Scientist: The site on this PemK-like, MazF-like toxin, from a type II toxin-antitoxin system of Actinomycetes, mixes exposed aromatic and aliphatic side chains with charges and polar loops. How does a helical minibinder cover the greasy parts without stranding polar groups away from water?

The target sequence is: MPGNTPENGDVYRVYRNVTTDPAKVGKPRRPIACVAAQKADPYAWRGMARSSTDGRPQDGDLFSPHQDSLGLDKDGYWSTRWLHHVLKAKTGGLACSYLGHLTQPEKSDVLALYRNRLK

The 90-residue starting binder is: NKEEPEKKHANRIIKDLFRTKDDFDEAIKEGDLKEALEILIAFAEILEALEEVIEEIEDKKDKKEFTKEKNKIIKILKEMIKELIKKINQ

The two are predicted to dock like this:
């Protein structure tokens, strides 16, 4: 398997054209956190994107501070409005570059945000 | 009428490759050769994913058709490499 199987909480900088719907990513490259790395999808993992410009904290978007350890030089937000499928075959390549792993409590908060999306 | 997952994935990858070619062309026009190189590498990585999924297509006729499309896209990659080398050498 080229690339790695991500763990929940792994963060990648992802080129939009290695997602299954590039138009929904919008920007050429975005930080995307793995929120579901289940084996049921043979071609993709589930990611939640981060934005420094489009956060809506009043709607429940999760604040994400700048983090030099992840190469995230601006404050931003995670949001269930930015859920994507990212191609597994390219995980770990230049188009899907590993940034690091979320620390607590951010990791748990991001995963809970995903888990509690829509009812 | 439902498309097999392998063919659905292959068709999506093909669309992504053409969008990536457009991104490459834009980077070249803007003179951003570092960005163009990064996009070229991403194009090659996405093309590898296309080859991998084509191998999983069961129908021999469909596999042949996707392989023909892949070969056209390999030609596009060669042209992108040539264009980038030309721009670097200016």
């Amino acid at each position: 398997m080229p690339g790695n199987t991500p763990e929940n909480g792994d963060v990648y900088r992802v080129y939009r054209n290695v997602t299954t719907d590039p138009a929904k990513v919008g920007k050429p490259r975005r930080p995307i956190a793995c929120v579901a790395a289940q084996k049921a999808d043979p071609y993709a993992w589930r990611g939640m994107a981060r934005s420094s410009t489009d956060g809506r904290p009043q709607d429940g978007d999760l604040f994400s501070p700048h983090q030099d350890s992840l190469g995230l030089d601006k404050d931003g937000y995670w949001s269930t409005r930015w859920l994507h499928h990212v191609l597994k075959a390219k995980t770990g390549g230049l188009a899907c570059s590993y940034l690091g792993h979320l620390t607590q409590p951010e990791k748990s908060d991001v995963l809970a945000l995903y888990r509690n999306r829509l009812k | 009428n439902k498309e097999e997952p392998e063919k659905k994935h292959a068709n999506r990858i093909i669309k992504d490759l053409f969008r990536t070619k457009d991104d490459f062309d834009e980077a070249i026009k803007e003179g951003d050769l570092k960005e163009a190189l990064e996009i070229l590498i991403a194009f090659a990585e996405i093309l590898e994913a296309l080859e991998e999924v084509i191998e999983e297509i069961e129908d021999k006729k469909d596999k042949k058709e996707f392989t023909k499309e892949k070969n056209k896209i390999i030609k596009i990659l060669k042209e992108m490499i040539k264009e980038l080398i030309k721009k670097i050498n200016q």

Colleague: We can compare each mutant with the parent, the best design so far. All structures and binding effects here are predictions, not experimental findings. Substitutions are always in the binder, and the residues they contact belong to the target.

Scientist: In binder helix 2, A49 grazes target A89 and K90, and E52 rests against P2. Do A49Y and E52M together tend to improve or spoil binding?

Colleague: They are predicted to spoil it. The mutant has no reliable docked arrangement. Tyrosine may be too bulky for the alanine's space, but either substitution could be responsible.

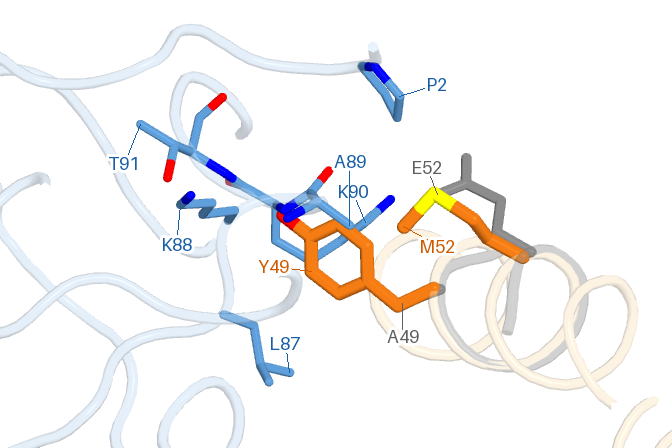
A49Y and E52M are overlaid on the parent's pose near target P2, A89 and K90, with old side chains gray, new ones orange and target residues blue. Here and below, any dashes link polar atoms that lie close in one sampled model; the discussion ignores those that don't recur across predictions.

Scientist: Binder E45 lies against target K90, G93 and L94, hydrogen-bonding to K90 and the backbone of L94 and A95. E56 packs and hydrogen-bonds with Y43. In what direction would E45V with E56L move binding?

Colleague: Downward, by prediction, and the binder's placement becomes uncertain. Both replacements are hydrocarbons, so the pair may leave polar target groups without partners.

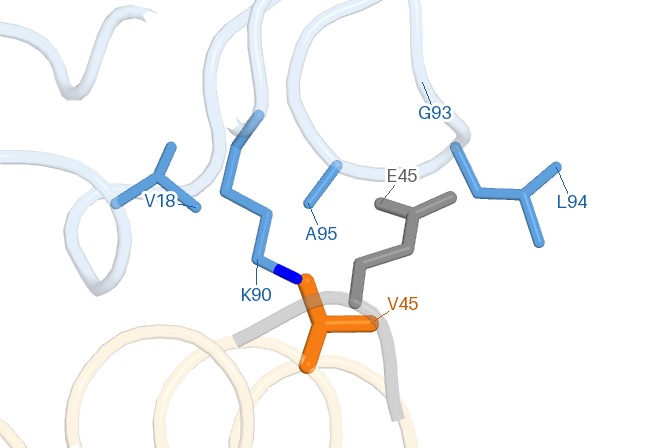
E45V is shown with target K90, G93, L94 and A95.

Scientist: R12, in helix 1, leans on target T20, while E35, in helix 2, forms a salt bridge with R29. Would R12Y with E35A leave binding unaffected?

Colleague: No, predicted binding drops, with no clear binding mode. Alanine cannot make that salt bridge, and a rigid ring may fit poorly where arginine could bend, but their effects are not separated.

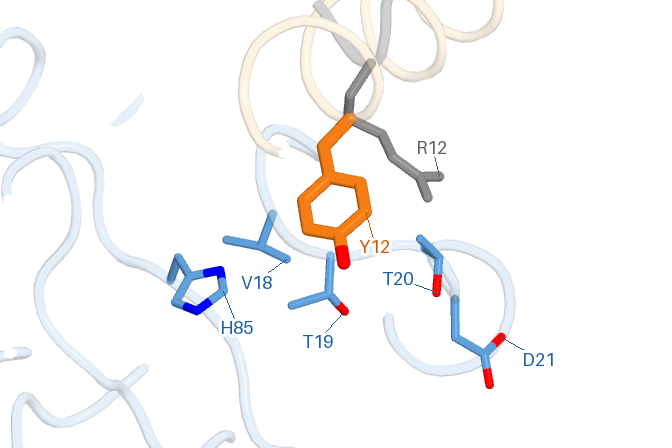
R12Y is shown with target T19, T20 and D21.

Scientist: Binder H9 touches target Y43 and L87, E45 holds the loop around L94, and E56 bonds to Y43. Does a mutant with H9Y, E45D and E56A retain less affinity than the parent?

Colleague: Yes, it is expected to retain less, and it finds no dependable position. Aspartate keeps the charge but might fall short of the loop, though three simultaneous changes obscure the cause.

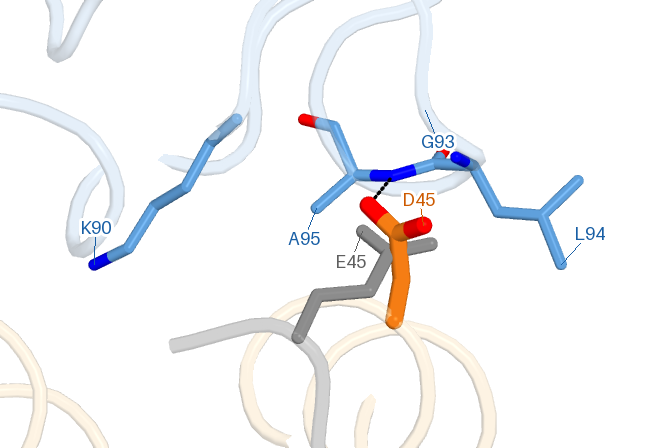
E45D is shown with target K90, G93, L94 and A95.

Scientist: E6, early in helix 1, packs against target Y43. Does binding get worse or better with E6H alone?

Colleague: Worse, most likely, as the computed complex is no longer well defined. Histidine is a plausible neighbor for tyrosine, so the contacts don't explain this loss.

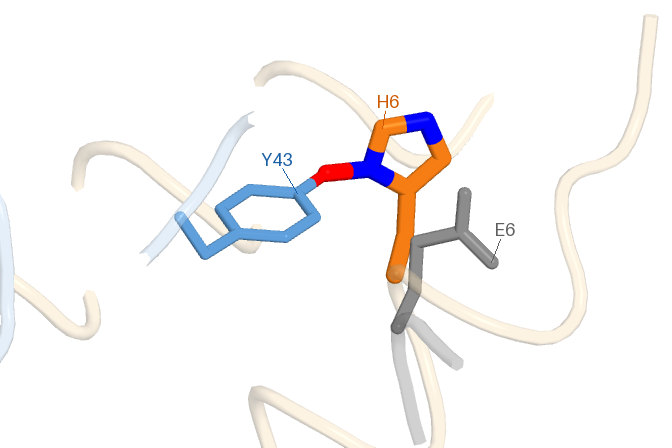
E6H is shown beside target Y43.

Scientist: Binder T20 lies on target Y15 and hydrogen-bonds to N17. Does T20D, combined with E6V beside Y43, tend to improve or spoil binding?

Colleague: It tends to spoil predicted binding, leaving the docking unresolved. Aspartate replaces threonine's methyl and hydroxyl with a charge that may be costly to bury against a ring. Valine could also contribute.

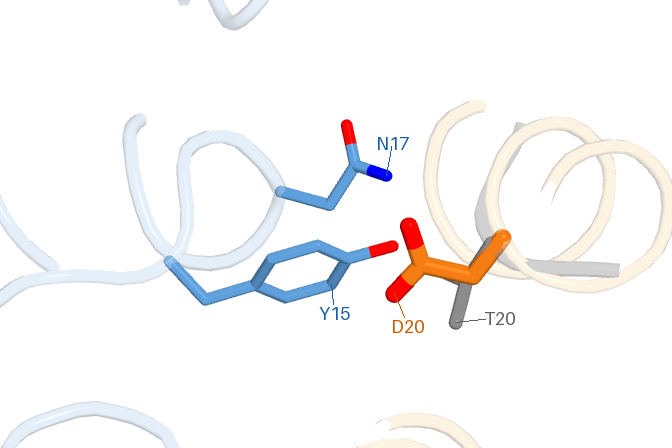
T20D is overlaid on the parent's pose near target Y15 and N17.

Scientist: Binder E6 meets target Y43, R19 meets P22, and E45 meets the loop around L94. Which way would E6W, R19P and E45F move binding?

Colleague: Downward in the prediction, without a trustworthy bound structure. Proline lacks the backbone NH that a helix uses for hydrogen bonding, so it may distort helix 1. The two large rings are also suspects.

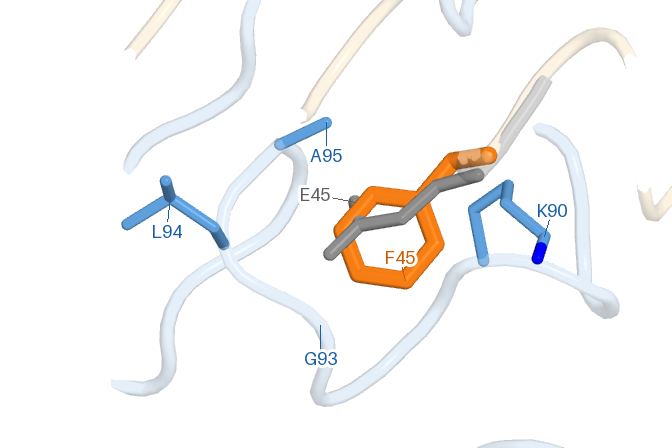
E45F is overlaid on the parent's pose near target K90, G93, L94 and A95.

Scientist: Binder H9 contacts target Y43 and L87, and A42, in helix 2, contacts Y15. Is it true that H9W with A42I would leave binding unaffected?

Colleague: No, predicted binding rises, and this mutant becomes the parent. W9 keeps both neighbors and adds target A44, while I42 extends from Y15 to L94 and A95. Both probably bury more nonpolar surface, though neither can take the credit alone. Binder E56 loses its hydrogen bond to Y43.

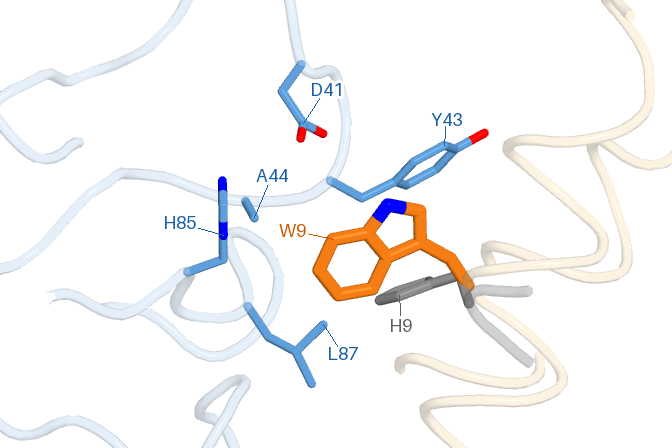
H9W is shown with target Y43, A44 and L87.

Scientist: In helix 2, I39 only brushes target Y15, and E56 now only brushes Y43. Does the I39P, E56R mutant retain less affinity?

Colleague: Yes, far less by prediction, and its orientation on the target is unclear. With so little direct contact at stake, I suspect that proline disrupts the helix carrying I42 and E45.

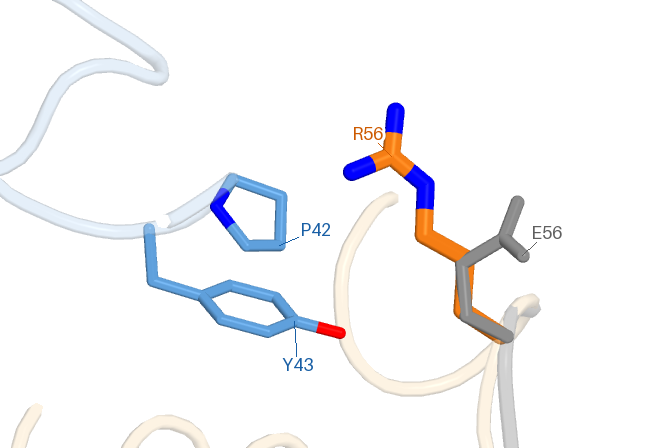
E56R is shown near target P42 and Y43.

Scientist: Binder P5 has no lasting target contact, E6 now packs and hydrogen-bonds with Y43, and E38 pairs with R29. Does binding get worse or better with P5I, E6H and E38D?

Colleague: Better, according to the prediction, so all three carry forward. I5 reaches target P42 and Y43, and H6 retains the packing and hydrogen bond. D38 gives up the salt bridge and sits against L94, while binder A49 loses contact with K90. The added hydrophobic cover from I5 may be what helps. E6H alone was unfavorable in the starting design, so it either depends on its surroundings or is offset by the other substitutions.

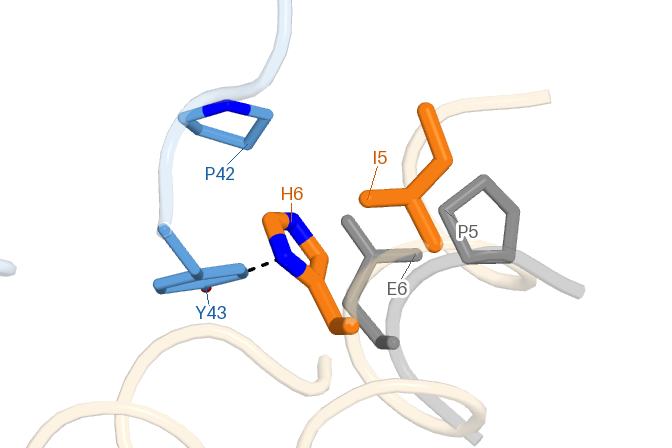
E6H and P5I are shown with target P42 and Y43.

Scientist: Binder W9 now nestles among target D41, Y43, A44 and L87, and hydrogen-bonds to D41. Does W9F tend to improve or spoil binding?

Colleague: It is predicted to spoil it badly, with no convincing complex left. Phenylalanine is smaller and lacks the indole NH, so aromatic character alone seems insufficient. The position probably needs tryptophan's breadth, its hydrogen bond, or both.

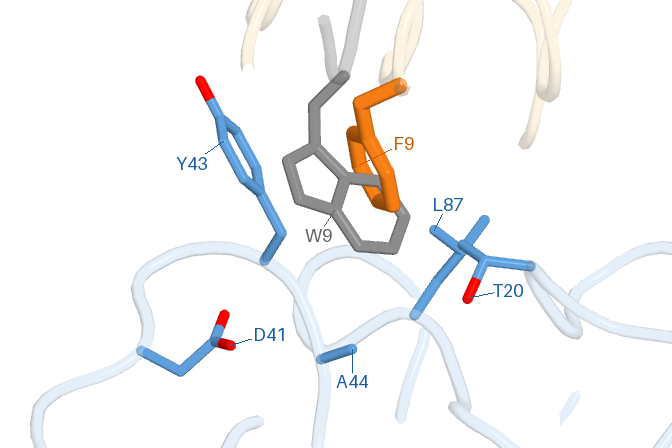
W9F is shown with target D41, Y43, A44 and L87.

Scientist: Binder E35 still has its salt bridge to target R29, and E56 makes only glancing contact with Y43. In what direction, if any, would E35R with E56K move binding?

Colleague: Predicted binding stays about where it is, and the parent is kept. R35 finds no stable partner, and K56 remains at the fringe of Y43. The salt bridge seems dispensable here, perhaps because water competes for these charges.

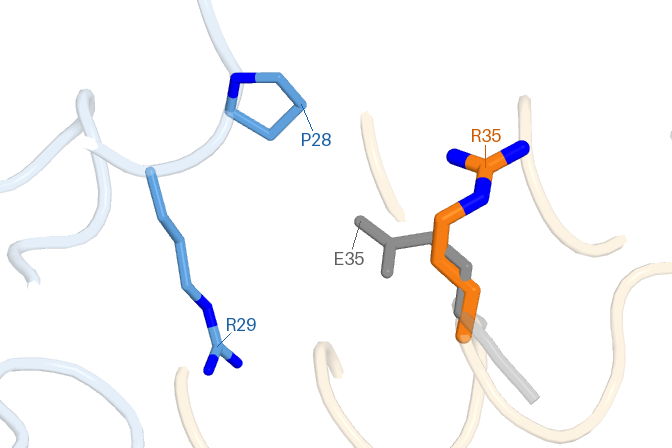
E35R is shown near target P28 and R29.

Scientist: D16, in helix 1, packs against target N17. Would D16M leave binding unaffected?

Colleague: No, predicted binding rises sharply, making this the new parent. M16 stretches along target N17, V18, T19 and T20. Binder W9 also gains contact with target T20, although binder R12 loses a hydrogen bond to the T19 backbone. A flexible, nonpolar chain probably fits this loop more closely than a short carboxylate that is costly to strip of water. As a lone substitution, it gets the credit.

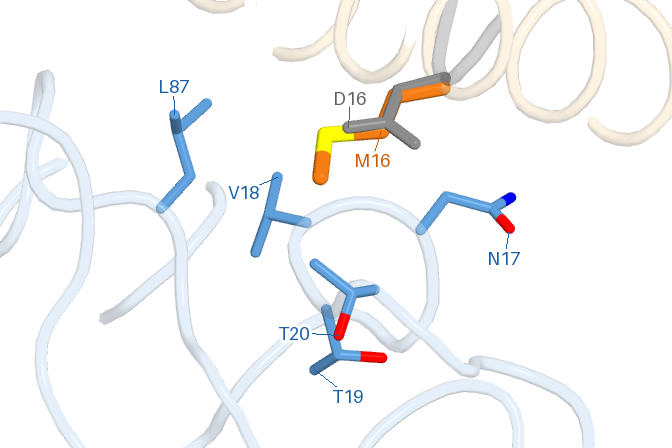
D16M is shown with target N17, V18, T19 and T20.

Scientist: Binder M16 covers that loop. D23 lies against target Y15, hydrogen-bonds to Y15 and N17, and forms a salt bridge with R16. Does the M16H, D23I mutant retain less affinity?

Colleague: Yes, much less is expected, and the binder cannot be placed with any certainty. Histidine is stiffer and more polar than methionine, and isoleucine can make none of the aspartate's polar bonds. Either could account for the drop.

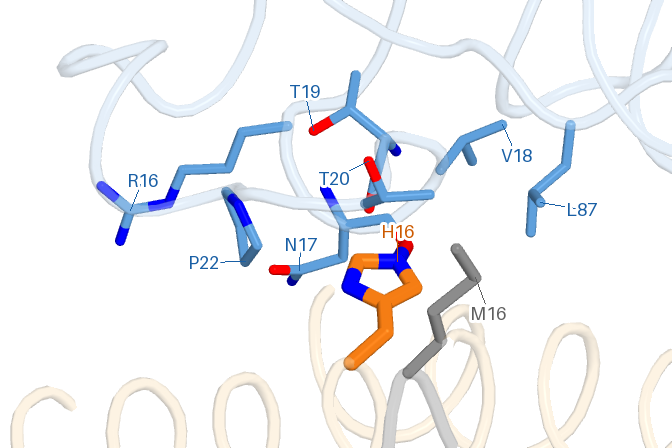
M16H is shown with target N17, V18, T19 and T20.

Scientist: Binder R12 still rests on target T20. Does binding get worse or better with R12V?

Colleague: Most likely neither; the prediction hardly changes, so R12 stays. The shorter valine just skims target T20, suggesting that this contact contributes little in the present parent.

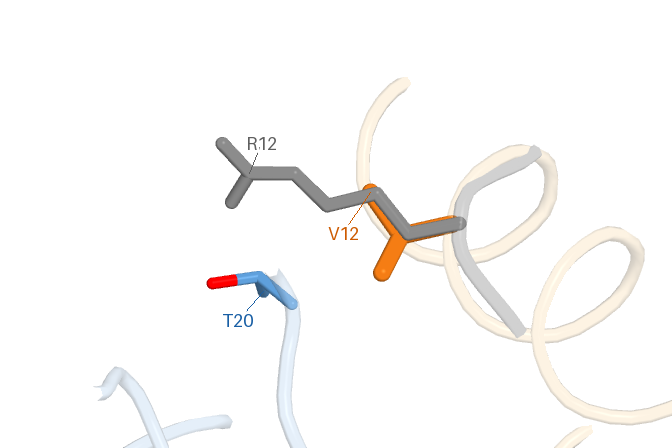
R12V is shown near target T20.

Scientist: Binder E45 packs against target K90 and hydrogen-bonds to the backbone of L94 and A95. Does E45Q tend to improve or spoil binding?

Colleague: It seems to do neither in the prediction, and E45 is retained. Q45 keeps the K90 contact but loses those hydrogen bonds, so neither they nor the charge appear essential here. Length and polarity may matter more, although valine, aspartate and phenylalanine appeared only alongside other substitutions.

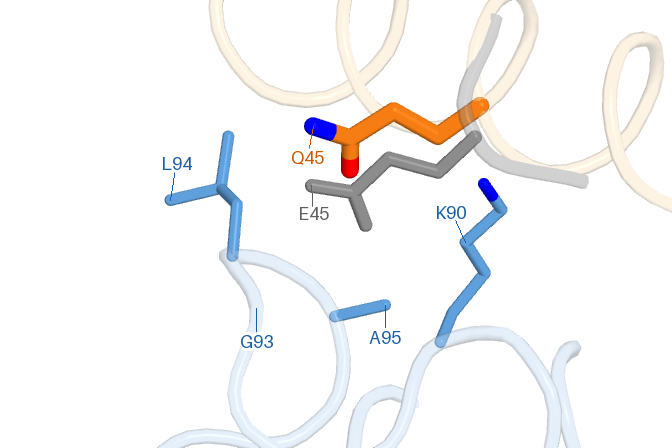
E45Q is shown with target K90, G93, L94 and A95.

Scientist: Which design comes out best overall?

Colleague: The one carrying P5I, E6H, H9W, D16M, E38D and A42I. It is predicted to bind far better than the start, with a confidently modelled interface.

Its sequence is: NKEEIHKKWANRIIKMLFRTKDDFDEAIKEGDLKEALDILIIFAEILEALEEVIEEIEDKKDKKEFTKEKNKIIKILKEMIKELIKKINQ

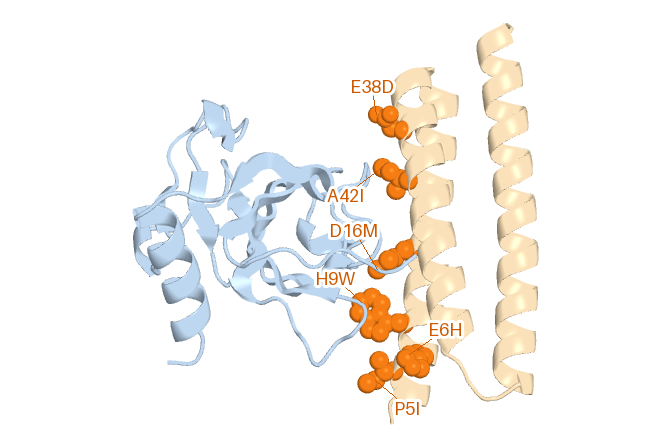
The final complex shows the target in pale blue and the binder in pale orange, with side chains that differ from the start as orange spheres.

Scientist: What does this target want from a binder?

Colleague: The predictions favor well-fitted hydrophobic cover with selected polar partners. The clearest preferences are tryptophan at binder position 9, spanning target Y43, A44 and L87 while bonding to D41, and flexible methionine at 16, along the loop from N17 to T20. With evidence only from combined substitutions, they favor isoleucine at 5 against target P42 and Y43, and at 42 against Y15, L94 and A95.

They also support keeping a small neutral residue at binder position 20, a carboxylate at 23 for target Y15, R16 and N17, and a long polar chain at 45, though none is established on its own. Binder positions 12, 35 and 56 look more forgiving, and histidine at 6 appears to depend on context. The predictions argue against shrinking the ring at 9, returning a short charged residue to 16, and probably against putting proline within either contacting helix.